Side-chain preferences of an antibody Fv modelled against a HicA family toxin

The target, a bacterial addiction module toxin of the HicA family, has the sequence: MSERLPALTPQKVIRALLRAGFFIHHVSGSHHILKHPDNPKARVTIAYHTRDLKRGTLSKIIEQSCMSIDEFLNLL

The starting heavy and light variable domains are: VH: EVQLVQSGAEVKKPGSSVKVSCKASGGSFNLLGISWVRQAPGQGLEWMGAIIPFLDEANYAQKFQGRVTITADESTSTAYMELSSLRSEDTAVYYCARSSYGYVGIDYWGQGTLVTVSS VL: NFMLTQPHSVSESPGKTVTISCTRSSGSIGSSYVQWYQQRPGSAPTTVIYENNERLSGVPDRFSGSIDSSSNSASLTISGLKTEDEADYYCQSADNSRRIGIFGGGTKLTVL

Co-folded model of the target and the binder:
Amino acid sequence: MSERLPALTPQKVIRALLRAGFFIHHVSGSHHILKHPDNPKARVTIAYHTRDLKRGTLSKIIEQSCMSIDEFLNLL
Amino acid sequence: EVQLVQSGAEVKKPGSSVKVSCKASGGSFNLLGISWVRQAPGQGLEWMGAIIPFLDEANYAQKFQGRVTITADESTSTAYMELSSLRSEDTAVYYCARSSYGYVGIDYWGQGTLVTVSS
Amino acid sequence: NFMLTQPHSVSESPGKTVTISCTRSSGSIGSSYVQWYQQRPGSAPTTVIYENNERLSGVPDRFSGSIDSSSNSASLTISGLKTEDEADYYCQSADNSRRIGIFGGGTKLTVL
């Protein structure tokens, strides 16, 4: 499943999360915390910068979102 | 400090359109929602629609679908709400508001814009 | 879409506690966050409670929000009532699948 992940910046990931219904809950420094109003378990933390996220970091973000990889990819 | 400053009051004829502006300052504009809410005289709050400027996507209450257009200009940090085919029952105070909690949950409100529709 | 029903008015004496209900007509009250707004006469609304039970910064502890799944309702509770609490109160929730907001009809609180 991780081999299906494209290179993505935090901005592109935030765009996908906003399309999935997440909202910006809190900003602490560069860290943006996103929550979903329908799923209290979904709490994503993203460090906002201009470079591509490492694949491990991106995989963790998708896991935190409580979405499948296919669901996430369809929002890109 | 977040501020939402709206354009001034308007008097309109039935059948015309109105476009209200909402300039945001003191915070992030593009990642949070801007909602539009109206209140007719002596009546309650009525949610009209919202936009997330970063997505350039607007969502509307079914009652207003087809008559309302909500847009945003990131370069000026300004959102707009245009309501067409005005009727007397559209006389209301129109609020813009920043939606920080689940698309629709508001933390900051504009001062309101009175739109009067009369013949 | 669902509706949110609030009592038209409630009244109570200073120092007492009042609870304003917000009942959802269809679907679960717990499926979306509930917000509460205060509107004093002649003023724009202000936010009191977000995400069911969280107070916005600067809101006194005597304001609290709750959810009751058995009655399919949310409640705003104001303890230690002050005359300054006299206002209209609106609950709000969302139809998240359509990404739209829905307000309750509003409740006028009178502090006698």

Numbering is sequential along each chain. Binder residues are marked heavy or light, and unmarked residues belong to the target. All structures and binding outcomes here are computed predictions rather than measurements.

The site spans a helix bearing Arg15, Leu18 and Arg19, strands bearing Phe23, Ile24 and Lys35, and a loop bearing Pro37 and Asp38. Initially the heavy chain covers the helix, the light chain covers the loop, and both meet the strands. Each trial is compared with the parent sequence, the best design up to that point.

1. The first trial puts leucine in place of heavy Ile52, which grazes Leu18, and asparagine in place of light Ser32, which has no stable contact. With these edits, predicted binding goes down, and the parent sequence stays. The variant cannot be placed reliably on the target, and the sparse original contacts do not explain the loss.

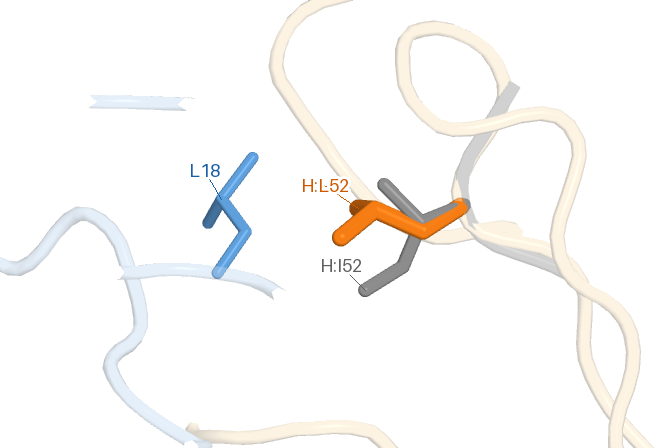
Leucine in place of heavy Ile52 near Leu18, overlaid on the parent pose, with the old side chain gray, the new one orange and target residues blue. Each close-up shows one of several predicted models, with close polar atoms joined by dashes; the text goes by what most predictions agree on, which may be fewer bonds.

2. The binder is altered by phenylalanine in place of light Tyr33, which rests against Phe23 and Pro37. Its predicted grip loosens, and the edit is dropped. No dependable pose emerges. Only a hydroxyl is removed, so that group appears to matter, although the contacts do not show why.

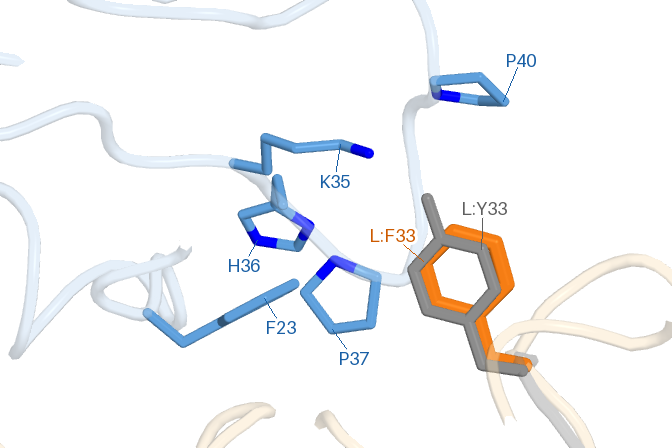
Phenylalanine in place of light Tyr33, with Phe23, Lys35 and Pro37.

3. Leucine is put in place of heavy Phe54, which lies against Arg15 and Leu18 and makes a backbone hydrogen bond to Arg15. The predicted consequence is stronger binding, and this variant becomes the parent sequence. Leucine loses the hydrogen bond but keeps both neighbours and adds Gln11 and Ile14. A branched aliphatic side chain probably fits this helical face better than a flat ring.

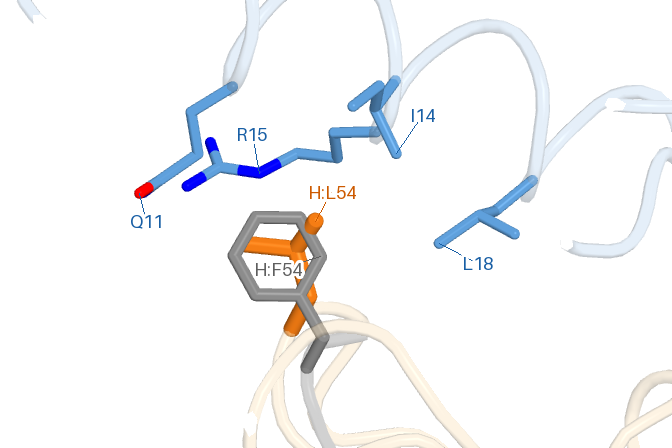
Leucine in place of heavy Phe54, with Gln11, Ile14, Arg15 and Leu18.

4. This trial pairs histidine in place of heavy Asn30, which lacks a steady partner, with tyrosine in place of light Asn96, which brushes Pro37 and Asp38. If both are introduced, binding is expected to stay about the same, and neither is kept. The histidine hydrogen bonds to Tyr48, and the tyrosine meets Phe23 and Pro37. These contacts may only repay the cost of displacing water.

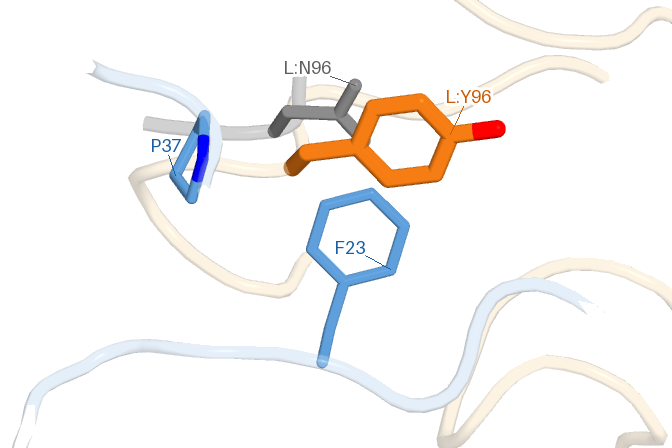
Tyrosine in place of light Asn96 near Phe23 and Pro37, with the parent overlaid on the new pose.

5. Lysine goes in place of light Glu54, which makes no consistent contact. Modelled binding seems level with that of the parent sequence, which is retained. The new lysine lies near the like-charged Lys35, but flexible, solvated side chains can perhaps soften that repulsion.

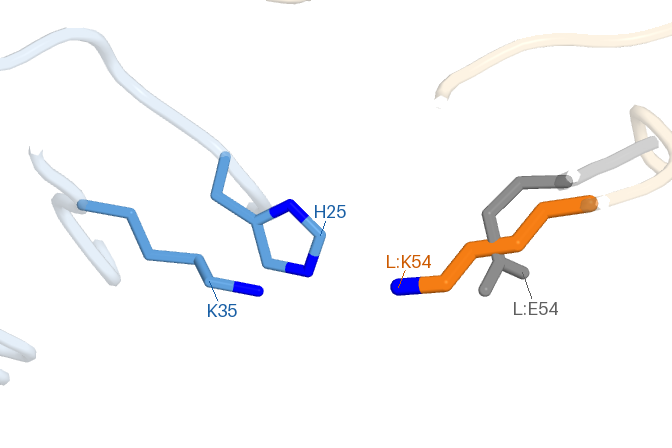
Lysine in place of light Glu54, with His25 and Lys35.

6. Valine is tried in place of heavy Leu31, which touches His32 and Tyr48, alongside proline in place of heavy Leu55, which touches Leu18 and Arg19. With both installed, the Fv is predicted to be a far inferior binder and is set aside. Its pose is uncertain. Valine shortens one hydrophobic side chain and proline may distort the loop facing the helix, but their effects cannot be separated.

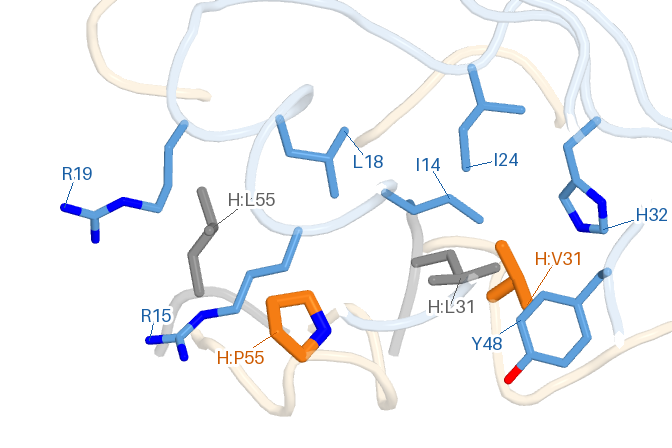
Valine in place of heavy Leu31 and proline in place of heavy Leu55, with Leu18, Arg19, His32 and Tyr48.

7. The edits are lysine in place of heavy Leu54, which contacts Gln11, Ile14, Arg15 and Leu18, and isoleucine in place of heavy Tyr101, which contacts Phe23. When both are made, predicted binding drops sharply, and the parent sequence stands. No reliable pose results. A positive charge on a nonpolar patch beside Arg15 is a plausible cause, though this trial does not isolate it.

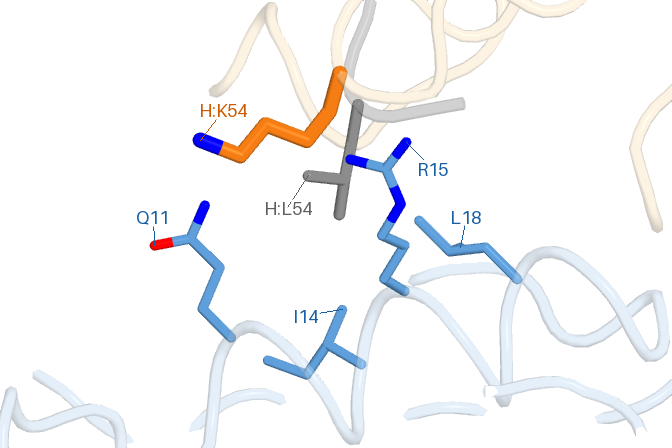
Lysine in place of heavy Leu54, with Gln11, Ile14, Arg15 and Leu18.

8. The same positions receive tryptophan in place of heavy Leu54, on the helix, and methionine in place of heavy Tyr101, on Phe23. The modelled grip loosens, and both edits are discarded. Methionine keeps Phe23. Tryptophan touches Gln11, Ile14 and Tyr48 and forms a backbone hydrogen bond to Arg15, but leaves Leu18. Heavy Leu32 also loses Ile24 while contacts form elsewhere, suggesting that the bulky ring may shift the interface.

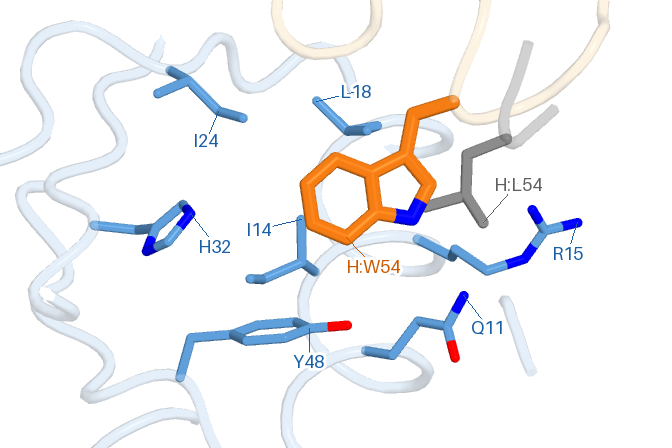
Tryptophan in place of heavy Leu54, with Gln11, Ile14, Arg15 and Tyr48.

9. Isoleucine in place of heavy Tyr101, a partner of Phe23, is combined with tyrosine in place of light Glu51, which hydrogen bonds to His25 and forms a salt bridge with Lys35. The computed consequence is stronger binding, and both edits enter the parent sequence. Isoleucine retains Phe23, while the new tyrosine lies against Phe23 and His25, so added packing may outweigh the lost polar contacts. Since isoleucine is tolerated here, lysine becomes the likelier cause of the loss in trial 7.

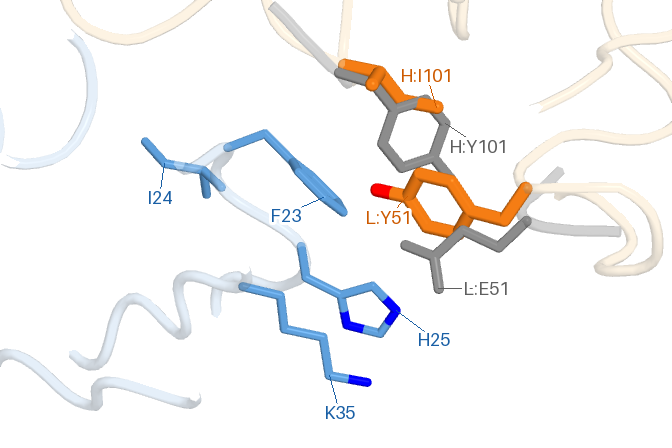
Tyrosine in place of light Glu51 and isoleucine in place of heavy Tyr101, with Phe23, His25 and Lys35.

10. Valine is put in place of light Tyr33, which leans on Phe23. If this edit is introduced, binding is expected to weaken, so the tyrosine stays. Valine makes no lasting contact, probably because it is too short. New contacts from light Tyr51 to Lys35 and from light Glu54 to His25 apparently do not compensate.

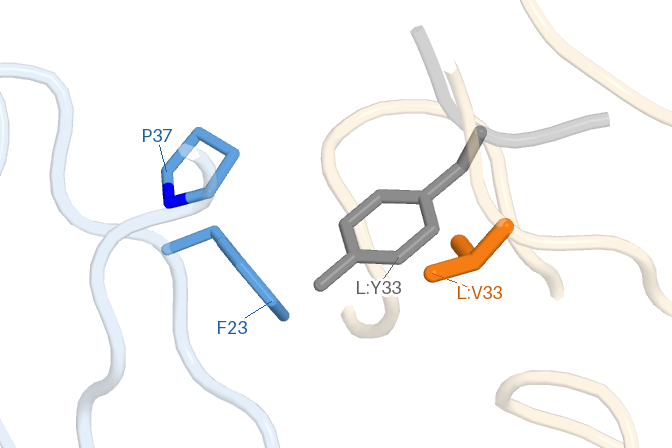
Valine in place of light Tyr33, with Phe23 and Pro37.

11. This variant carries phenylalanine in place of heavy Leu31, which meets Ile14, Ile24 and Tyr48, and arginine in place of heavy Ile101, which meets Phe23. Its computed binding seems weaker than that of the parent sequence, which is unchanged. Phenylalanine keeps the old contacts and adds His32, whereas arginine leaves Phe23 and only skims Ile24 and His25. Lost packing on Phe23 is a likely cause, though either edit could contribute.

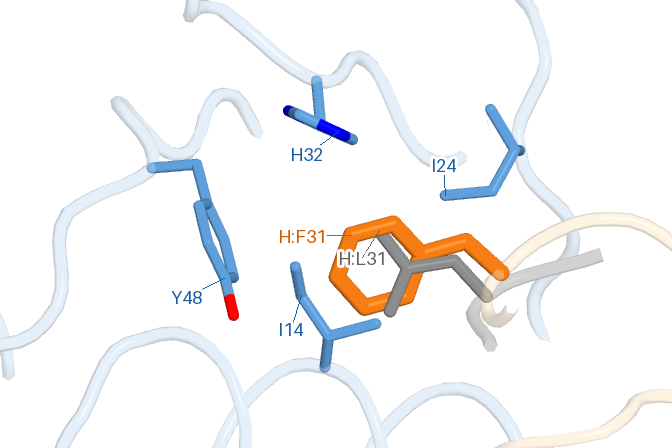
Phenylalanine in place of heavy Leu31, with Ile14, Ile24, His32 and Tyr48.

12. Glutamine goes in place of heavy Leu54, now against Gln11, Ile14 and Arg15, and asparagine in place of heavy Gly102, which grazes Phe23. With these installed, the Fv is expected to prove a much poorer binder, and neither is retained. Asparagine settles against Phe23. Glutamine makes backbone hydrogen bonds with Gln11 and Arg15 but gives up Ile14, and heavy Leu32 loses Ile24. The polar gains seem a poor exchange for hydrophobic contact.

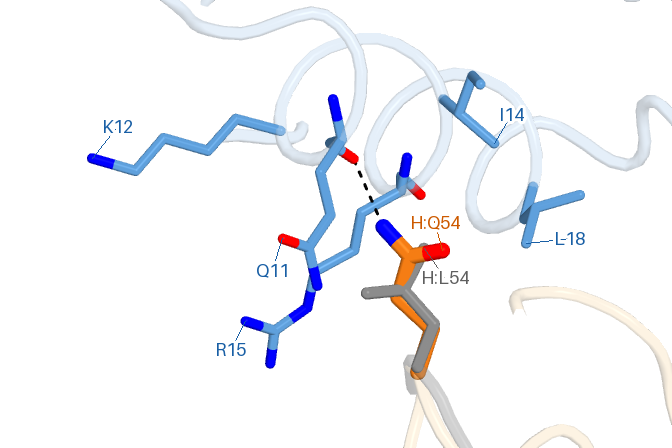
Glutamine in place of heavy Leu54, with Gln11, Ile14 and Arg15.

13. Valine is tried in place of heavy Leu54, on the helix, with aspartate in place of heavy Gly102, at the edge of Phe23. When both edits are made, predicted binding goes down, and the parent sequence remains. Aspartate scarcely reaches Phe23, and valine keeps only Arg15. Although heavy Ser28 and heavy Tyr103 gain hydrogen bonds, valine may be too short for the helical patch, and the aspartate may carry its own cost.

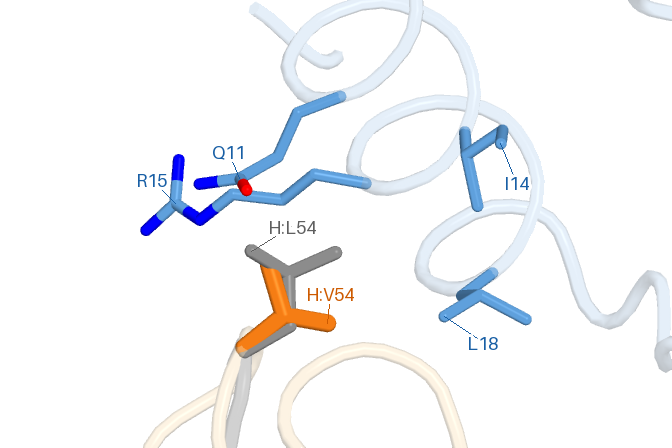
Valine in place of heavy Leu54, with Gln11, Ile14 and Arg15.

14. The binder is altered by glutamate in place of light Tyr51, which covers Phe23 and His25. Its predicted grip is thereby loosened, and tyrosine is kept. Glutamate hydrogen bonds to His25 without recovering the Lys35 salt bridge. This single reversion suggests that the aromatic packing contributes to the gain in trial 9.

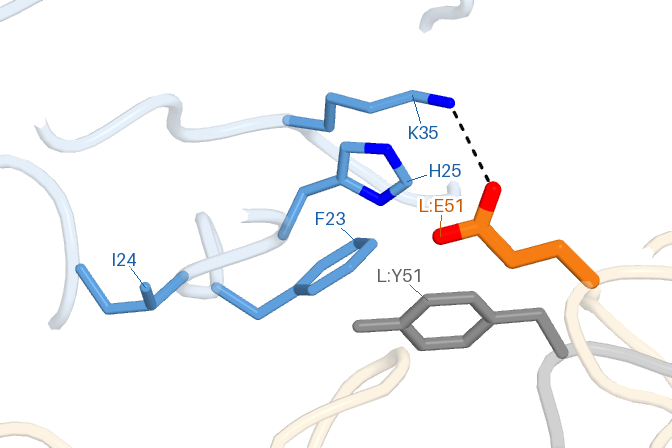
Glutamate in place of light Tyr51, with Phe23, His25 and Lys35.

15. Asparagine is put in place of heavy Leu54, which touches Gln11, Ile14 and Arg15. The predicted consequence is greatly weakened binding, and the edit is dropped. Asparagine hydrogen bonds to Gln11 and, through the backbone, to Arg15, but loses Ile14. Because it is close to leucine in size and is the only edit, it strongly suggests that this position needs a nonpolar side chain.

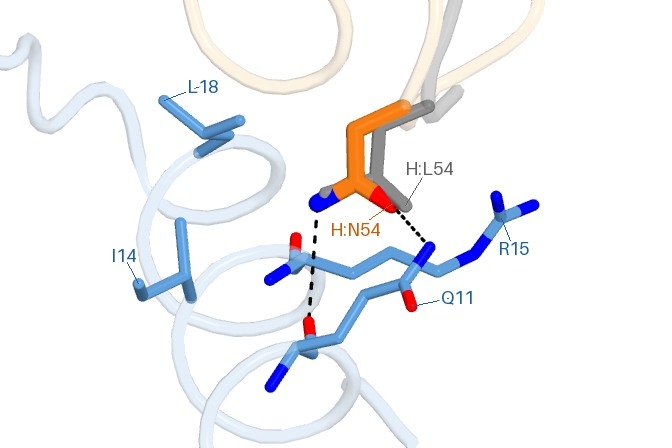
Asparagine in place of heavy Leu54, with Gln11, Ile14 and Arg15.

16. Leucine goes in place of heavy Ile101, which sits against Phe23. If it is introduced, binding is predicted to improve, and the variant becomes the parent sequence. Leucine also meets Phe23, and light Glu54 gains a hydrogen bond to His25. Branching farther from the backbone may give a closer fit to the ring, though the contacts do not settle this.

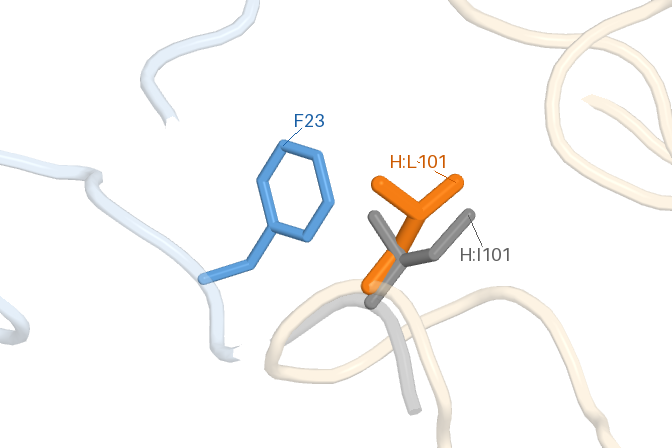
Leucine in place of heavy Ile101, with Phe23.

17. Tyrosine in place of heavy Leu32, which contacts Ile24, accompanies glutamate in place of light Tyr51, which contacts Phe23 and His25. Modelled binding seems stronger than for the parent sequence, and both edits are adopted. The new tyrosine keeps Ile24, while glutamate touches Phe23 and hydrogen bonds to His25. Heavy Leu54 gains Leu18 and heavy Leu55 gains Arg19, as heavy Leu31 releases Ile14, Ile24 and His32. Since glutamate alone is unfavourable in trial 14, heavy Tyr32 may help by reseating the heavy chain on the helix, but it is never tested alone.

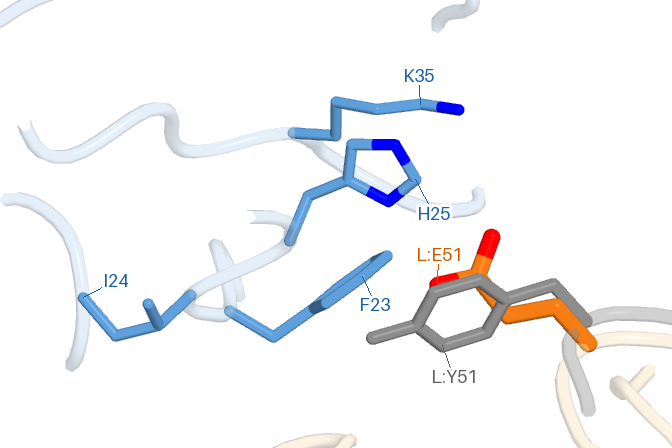
Glutamate in place of light Tyr51, with Phe23, His25 and Lys35.

The best design overall comes from trial 17 and is predicted to bind far better than the start. Its net edits are tyrosine in place of heavy Leu32 and leucine in place of both heavy Phe54 and heavy Tyr101, giving: VH: EVQLVQSGAEVKKPGSSVKVSCKASGGSFNLYGISWVRQAPGQGLEWMGAIIPLLDEANYAQKFQGRVTITADESTSTAYMELSSLRSEDTAVYYCARSSLGYVGIDYWGQGTLVTVSS VL: NFMLTQPHSVSESPGKTVTISCTRSSGSIGSSYVQWYQQRPGSAPTTVIYENNERLSGVPDRFSGSIDSSSNSASLTISGLKTEDEADYYCQSADNSRRIGIFGGGTKLTVL

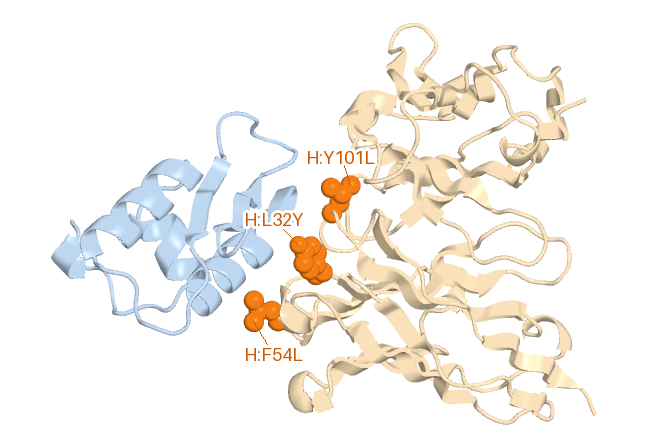
The final complex, with the target pale blue, the binder pale orange and side chains that differ from the start as orange spheres.

The final interface is modelled with confidence, and the predictions favor close hydrophobic packing on two patches. On the helix, heavy position 54 prefers leucine, which spans Gln11, Ile14, Arg15 and Leu18, while heavy Leu55 extends the cover to Arg19. On the strands, Phe23 is best served by leucine at heavy 101 and tyrosine at light 33, with heavy Tyr32 against Ile24. Light position 51 appears to depend on context: tyrosine wins the direct comparison, yet the best design has glutamate bonded to His25. At the loop, light Arg98 rests on Pro37 and forms a salt bridge with Asp38, although no trial varies it.

The predictions argue against polar or aromatic side chains at heavy 54, and against shortening light Tyr33 or removing its hydroxyl. Paired edits also caution, less firmly, against lysine or valine at heavy 54, proline at heavy 55 and arginine at heavy 101. Across these variants, extra hydrogen bonds do not appear to repay the loss of well-fitted nonpolar contact on the helix or on Phe23.